# Shaping a minibinder against a Xanthomonadales thioesterase

The starting design is a 65-residue minibinder with a helix, several strands and a loop rich in aspartate. Modelled alongside its target, a thioesterase superfamily protein from Xanthomonadales, it finds no convincing place to sit. All structures and binding effects here come from computation, not measurement.

Target sequence: MTDTQQPPAGGKKAAPRKRAPRSRKAAAAPATDLATVSSHTAEAAAAQVAVTVPATPPALIRVPLSVRWRDLDAFNHVNNSKFLSYLEEARLRWMVTLPGHGMDEHVAPVVAAAHLNYRRPIEWPNELDIELFVERLGNTSLSIGHRIIGATDTSAVYCDGNVVLVWIHRETGQPAALPEPVRAACTA

Starting binder: QKIPFPFIMPYKDANKFLDDFLSAAVKYARGQGLTVSLRIDFFFIDDDDDDDKKVKLKIKVEFNN

Computed backbone of the complex, before any changes:
Amino acid sequence: MTDTQQPPAGGKKAAPRKRAPRSRKAAAAPATDLATVSSHTAEAAAAQVAVTVPATPPALIRVPLSVRWRDLDAFNHVNNSKFLSYLEEARLRWMVTLPGHGMDEHVAPVVAAAHLNYRRPIEWPNELDIELFVERLGNTSLSIGHRIIGATDTSAVYCDGNVVLVWIHRETGQPAALPEPVRAACTA
Amino acid sequence: QKIPFPFIMPYKDANKFLDDFLSAAVKYARGQGLTVSLRIDFFFIDDDDDDDKKVKLKIKVEFNN
């Protein structure tokens, strides 16, 4: 799995050209091509763990962010791909508060899916708050709900949705259990 | 209206593609008085026969009243 801003090496492969070229469908089997659709299916199965997030999801973080002029498109609106970058920044700020920063040399998170509802355009200047909260907690996955709102006018919702993170073994790309600090933070 | 788009490209090109795609979709929706909902599924493709890391993007777009 990727996010478009996946910083660590989890999905990068250094050992090229050992296998016949495979589209995602060809690599569905749980072999060495572990970032395939099969990995996402395993994440869905792991999400069937009985642990249910409480009715009022715990807040993970609320991140203030000032819109930058360079984020704008030609129509004076924040470029829509920058919403993914804003959300990534918020996730990173949350993860660095955790022991081990939500990863280690063997296990790292990747974005498996992003769902975005674009409600209103963001113009410049603007001061935003990005709220993250637990939506679903699985064995190898975490669904993080998000909202991008006005810092001073919290009724102004610009974007909402969620991001699904899956933890993987860096060496194999197979789903890995959430690191304990991550799980603890999502159940506190 | 949903438009299933399985796009395969080098990973380094995905951000630019998403920028262009999302900008066009949102601009179209705004001109029609619609909102847009977007789902992006990311699949890394580790092709042993290719130096370029690739990603498959499945993008579903809904235009809503």

Each design changes the parent, meaning the best binder so far. Changes are always to the binder.

## D47E

The predicted effect of D47E on binding is null. Glutamate lengthens this loop side chain while keeping its negative charge, and the binder still has no settled position. The starting design remains the parent.

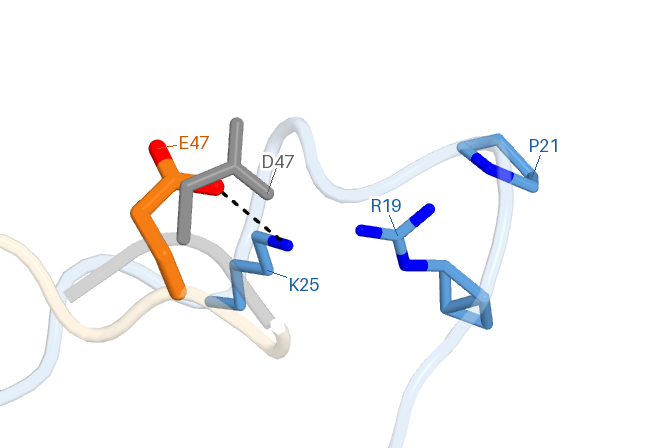
D47E near target R19, P21 and K25, with the old side chain gray, the new one orange and target residues blue. The close-ups each come from a single predicted structure, whose polar contacts are dashed; the discussion ignores those that don't recur across predictions.

## F42A, D48E and D51N

Against the parent, the predicted outcome is a loss. F42A removes an aromatic ring from the second strand, while the other changes adjust the acidic loop. Neither binder docks reliably, so contacts cannot explain the decline.

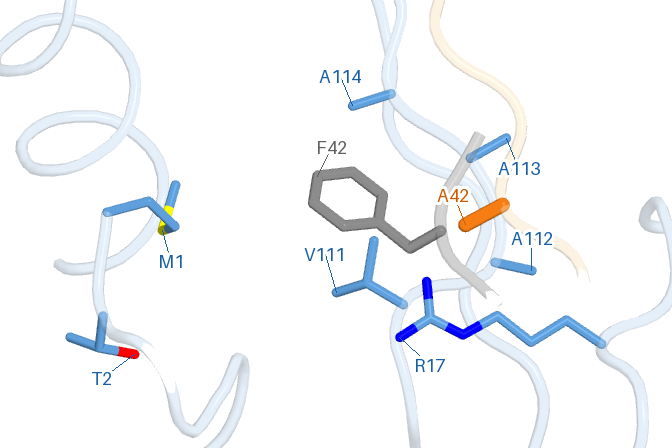
F42A beside target V111, A112, A113 and A114.

## D19N, I40Y, F44Y and D48Y

With these changes, modelled binding comes out weaker than the parent's. The helix and loop each lose a negative charge, and tyrosines enter the second strand and loop. There is still no dependable interface to interpret, and the set is dropped.

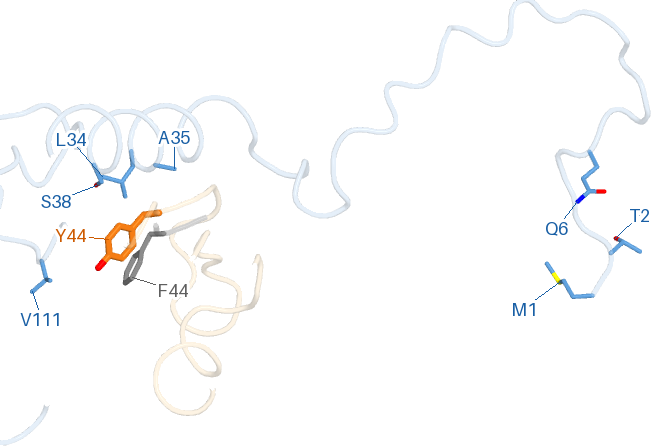
F44Y near target M1, Q6 and V111.

## K27M, F43W and V55N

The computed effect on binding is favorable, and the binder now takes up a defined position. On its helix, M27 rests against target F75, an aromatic ring that plausibly suits methionine better than charged lysine. W43, on the second strand, only grazes target A112, and N55, on the third, makes no lasting contact.

The second strand pairs with a target strand through backbone hydrogen bonds, while the helix lies by target N80 and S81. No single change can take the credit, and all three pass into the new parent.

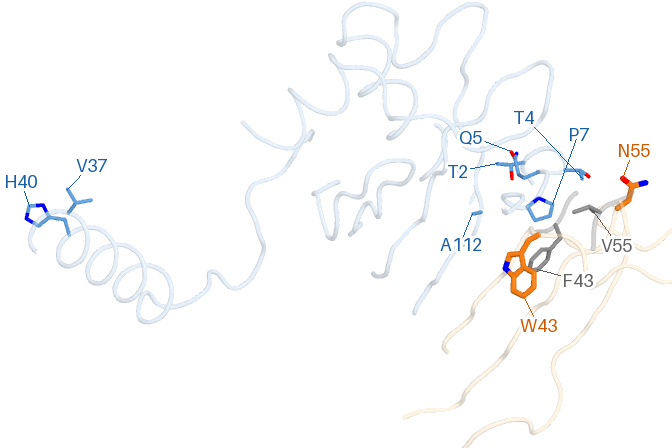
F43W and V55N, with target Q5, P7 and A112 among the residues drawn.

## A14M, V36R and K54R

The predicted outcome relative to the parent is a large loss, and the docked arrangement dissolves. Binder A14 in the helix and K54 in a loop have no lasting target contacts, but V36 shares a backbone hydrogen bond with target Y118. Arginine there may disturb the strand pairing, particularly with target R119 and R120 nearby, though it is not tested alone.

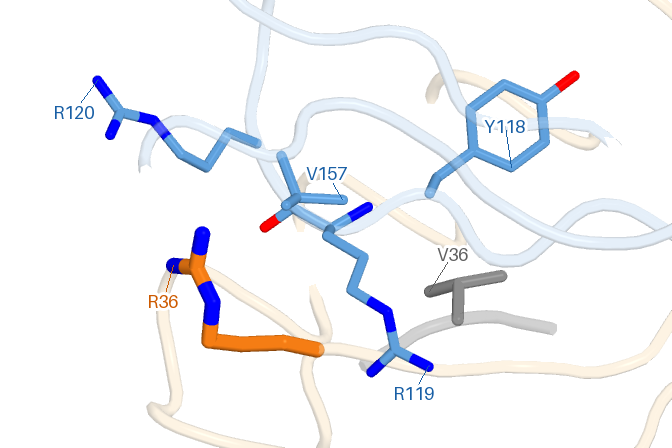
V36R, overlaid on the parent's pose, near target Y118, R119 and R120.

## S37N

With S37N, binding is predicted to be weaker than the parent's. The serine, on the pairing strand, hydrogen bonds to target N117. Asparagine only brushes target L116 and N117, and the binder shifts. Although also polar, it may be too long for this spot, and serine stays.

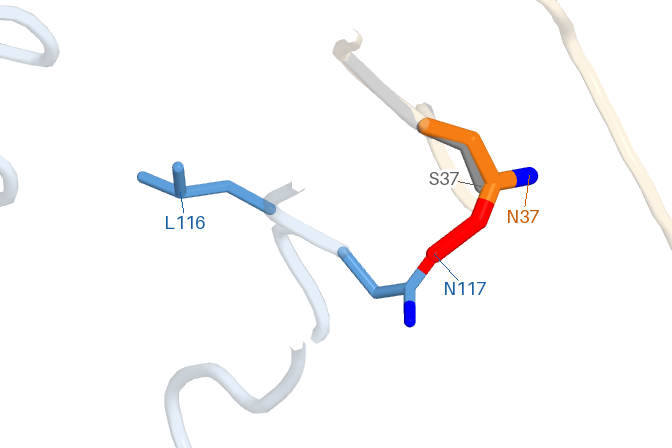
S37N beside target L116 and N117, with the parent overlaid on the new pose.

## R30S, D41Q, F42L and F44A

The modelled effect on binding is strongly unfavorable, leaving no reliable placement. In the parent, helix residue R30 leans on target P121, and F42 covers target V111, A112 and A113 while making a backbone hydrogen bond to A112. Binder D41 skims the same stretch, and F44 has no persistent partner. Shrinking side chains at both ends of the interface probably costs packing, but the individual effects cannot be separated.

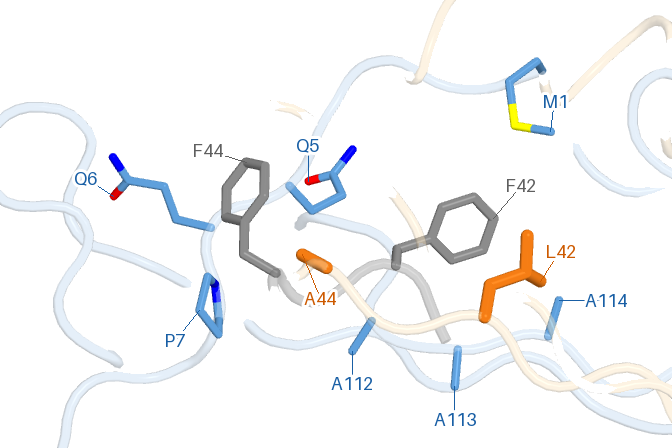
F42L and F44A, overlaid on the parent's pose, near target P7, A112 and A113.

## L18G, S23T, V26S and L57M

Compared with the parent, the computed result is a heavy loss, with no stable docking. Binder L18 nestles against target N80 and S81 and hydrogen bonds to N80 through its backbone. Glycine removes that side chain and tends to loosen helices, making it a reasonable suspect. Binder S23 and V26 touch the target only lightly, and L57, on the third strand, has no regular contact.

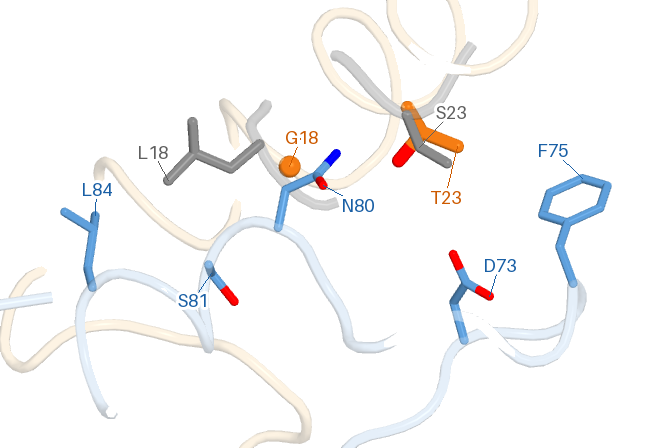
L18G and S23T, overlaid on the parent's pose, near target F75, N80 and S81.

## S37R

With S37R, predicted binding falls below the parent's. Arginine keeps a hydrogen bond to target N117, but the binder moves. Its helix loses the contact between N15 and target S81, along with D19's hydrogen bonds to the backbone of target N80 and S81. Taken with S37N, this suggests that position 37 needs a small side chain as well as a polar one.

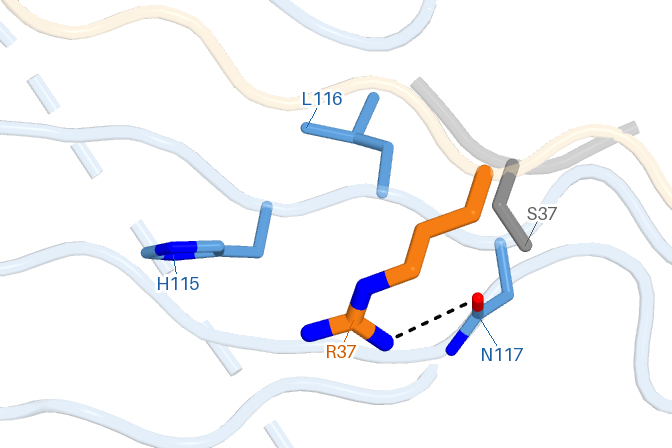
S37R beside target H115, L116 and N117.

## L18A, L22S and L38I

The expected effect on binding is sharply unfavorable, and the binder loses its defined position. All three leucines touch the target in the parent: L18 at N80 and S81, L22 at N80 and Y118, and L38 at Y118. Binder L38 also pairs its backbone with target L116. The helix changes strip away considerable nonpolar surface, whereas L38I only rearranges it, so they seem the likelier cause.

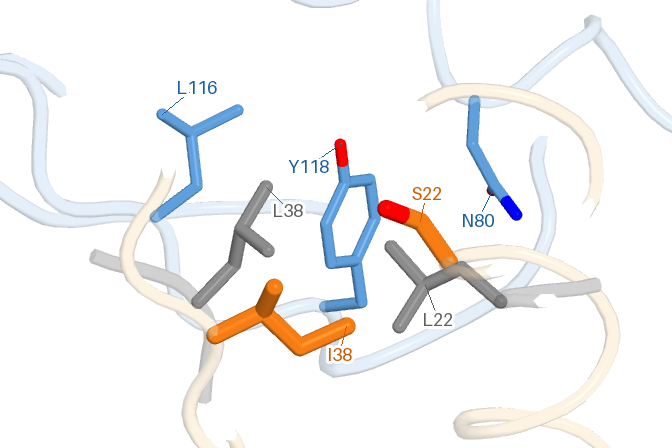
L38I and L22S, overlaid on the parent's pose, near target N80, L116 and Y118.

## L22S

Set against the parent, L22S alone gives a large predicted loss. Leucine reaches from the helix to target N80 and Y118, and with serine there is no convincing complex. The small polar side chain probably leaves a gap, and may also weaken the binder's own core. This change could account for the previous result by itself.

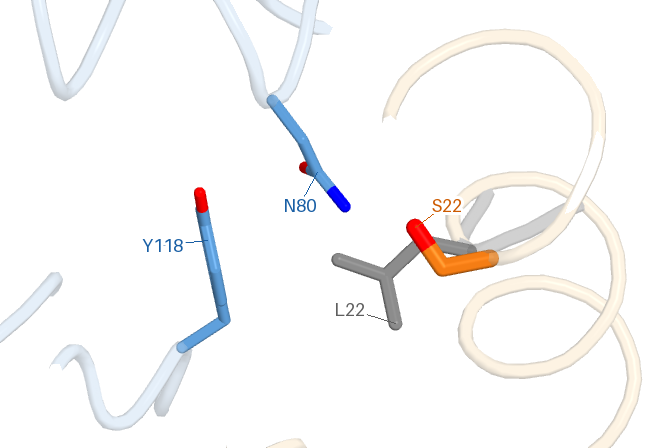
L22S beside target N80 and Y118.

## F42Y

With F42Y, computed binding comes out stronger than the parent's. Tyrosine preserves the packing against target V111, A112 and A113 and the backbone hydrogen bond to A112. The binder shifts, but the added hydroxyl has no evident partner, so the contacts leave the gain unexplained. This design becomes the parent.

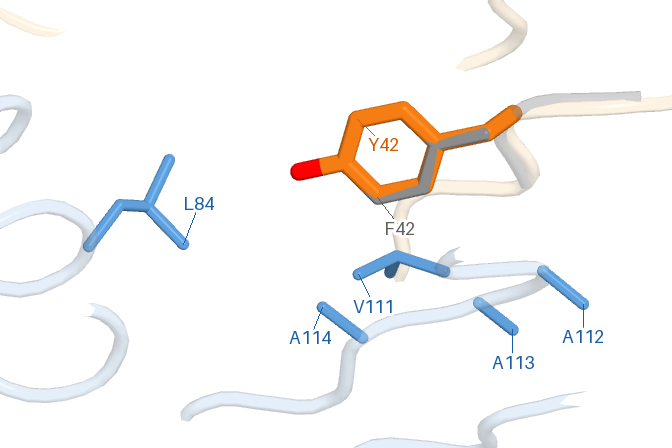
F42Y beside target V111, A112 and A113, with the parent overlaid on the new pose.

## D49E

The predicted effect of D49E on binding is neutral. Neither acid makes a lasting target contact from this loop position. The binder moves without benefit, and the parent stands.

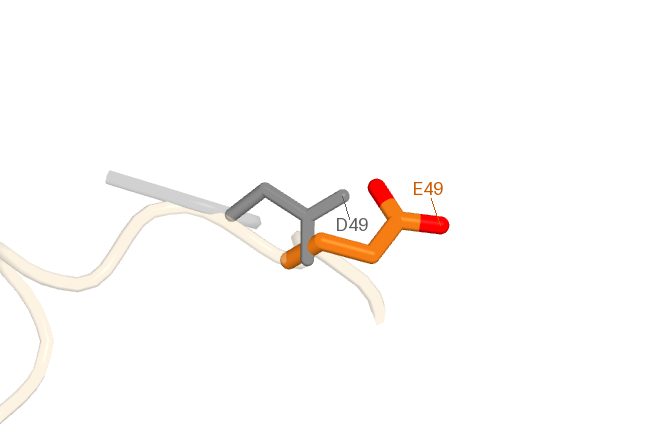
D49E, with the parent overlaid on the new pose and no target residue close enough to draw.

## L22W, I45V and D47E

The modelled outcome, with the parent as the comparison, is a large loss. Binder W22 still meets target N80 but loses leucine's contact with Y118, and the binder shifts. Loop positions 45 and 47 stay out of regular contact. Tryptophan may simply be too bulky, which would mean position 22 depends on fit as well as hydrophobicity.

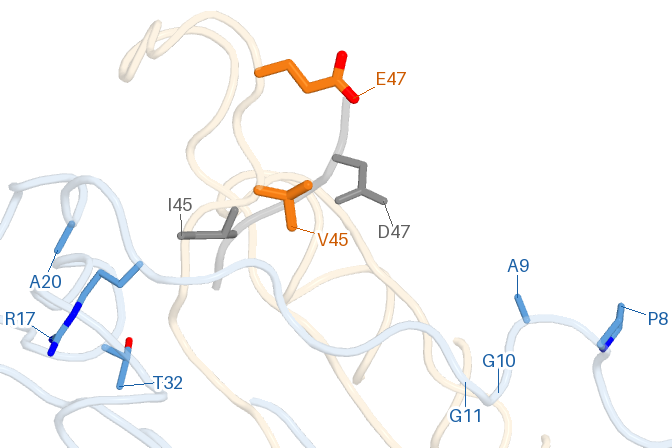
I45V and D47E near target P8, A9 and R17.

## D41H, F44M and I45L

With these changes, predicted binding is about equal to the parent's. Binder H41 skims target A112 and A113, as aspartate does, and L45 remains unengaged. In a shifted arrangement, M44 lies against target A9, replacing phenylalanine's faint contact with P7 and P8. The exchange brings no net advantage and is not kept.

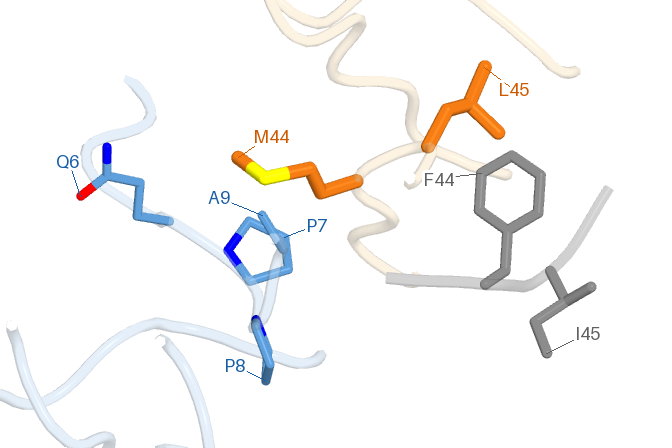
F44M and I45L near target P7, P8 and A9, with the parent overlaid on the new pose.

## R30W, V36P, L38I and F44Y

The computed effect on binding is favorable. Where binder R30 meets only target P121, tryptophan spreads across Y118, R120 and P121 and hydrogen bonds to the backbone of Y118. Binder P36 keeps the backbone bond to Y118, which proline can accept through its carbonyl, and adds packing there. Binder I38 preserves leucine's contacts.

At the strand's other end, the light touch of F44 gives way to Y44 resting on target V110. Its hydroxyl bonds to the backbone of target V111, and its own backbone bonds to that of target R17.

As the binder shifts, D19 gains packing against target S81, T35 meets target N117, and S37 bonds to target H115. Binder L22 loses its contacts with N80 and Y118, and V26 leaves Y118. All four changes carry forward and share the credit. L38I and F44Y both appeared in earlier losing sets, a reminder that a group's result says little about each member.

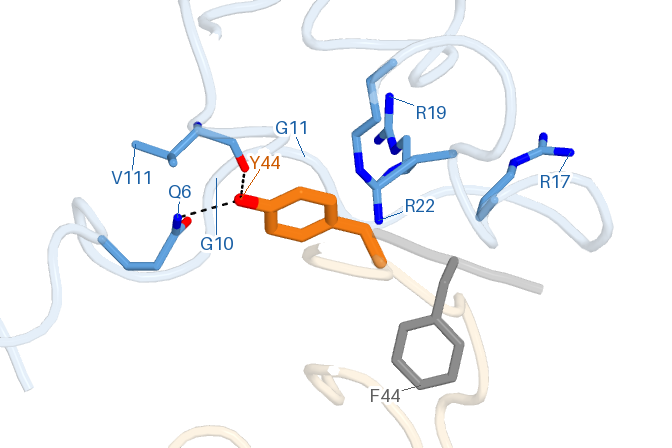
F44Y near target R17, R19 and V111, with the parent overlaid on the new pose.

## N15Q, D19R, S37K and Y44F

Relative to the parent, the predicted outcome is a steep loss. Binder Q15 gives up the contact with target S81. Arginine at 19 replaces aspartate's hydrogen bonds to target N80 and S81 with a backbone bond to N79. Binder K37 touches target N117 but no longer bonds to it or to H115. Lacking the hydroxyl, F44 leaves target V110, V111 and R17 for P7 and R22.

The binder shifts, and L18 loses its bond to target N80. New packing from binder V26 and I38 apparently cannot offset polar contacts lost across the interface, and the parent is retained.

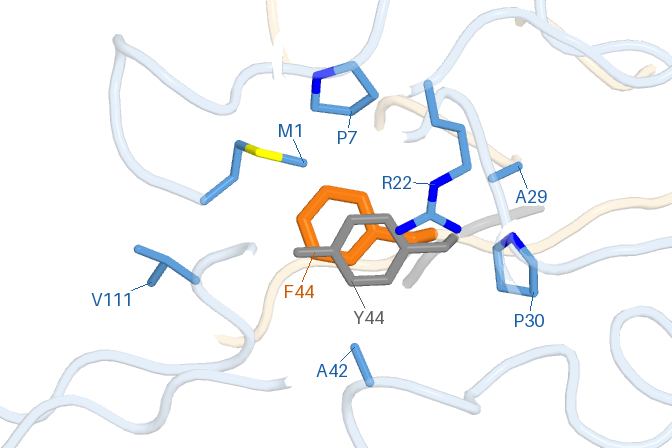
Y44F near target P7, R22 and V111, with the parent overlaid on the new pose.

## What this target wants

The best design carries K27M, R30W, V36P, L38I, F42Y, F43W, F44Y and V55N. It has a confidently modelled interface and far better predicted binding than the start.

Final binder: QKIPFPFIMPYKDANKFLDDFLSAAVMYAWGQGLTPSIRIDYWYIDDDDDDDKKNKLKIKVEFNN

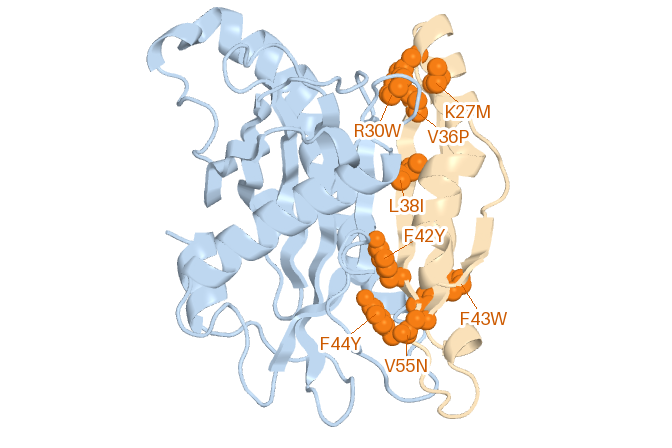
The final complex, with the target pale blue, the binder pale orange and side chains that differ from the start as orange spheres.

The predictions favor a binder strand that pairs with the target's, with positions 36, 38, 40 and 42 bonding to the backbones of Y118, L116, A114 and A112. Nonpolar side chains back this up: P36 and I38 against target Y118, and I40 against target L84. Position 37 favors small, polar serine facing target H115 and N117. Tyrosine is preferred at 42, and at 44 its hydroxyl can reach the backbone of target V111.

On the helix, the models favor N15, L18 and D19 around target N80 and S81, methionine at 27 against target F75, and tryptophan at 30 across target Y118, R120 and P121. Most of these preferences rest on grouped changes, so they are less certain than those at 22, 37 and 42.

The predictions argue against longer side chains at 37 and against serine, or probably tryptophan, in place of L22, even though that leucine no longer contacts the target in the final model. Designs that trim L18 or F42 also fare poorly, while swapping aspartate for glutamate at loop position 47 or 49 offers no predicted benefit.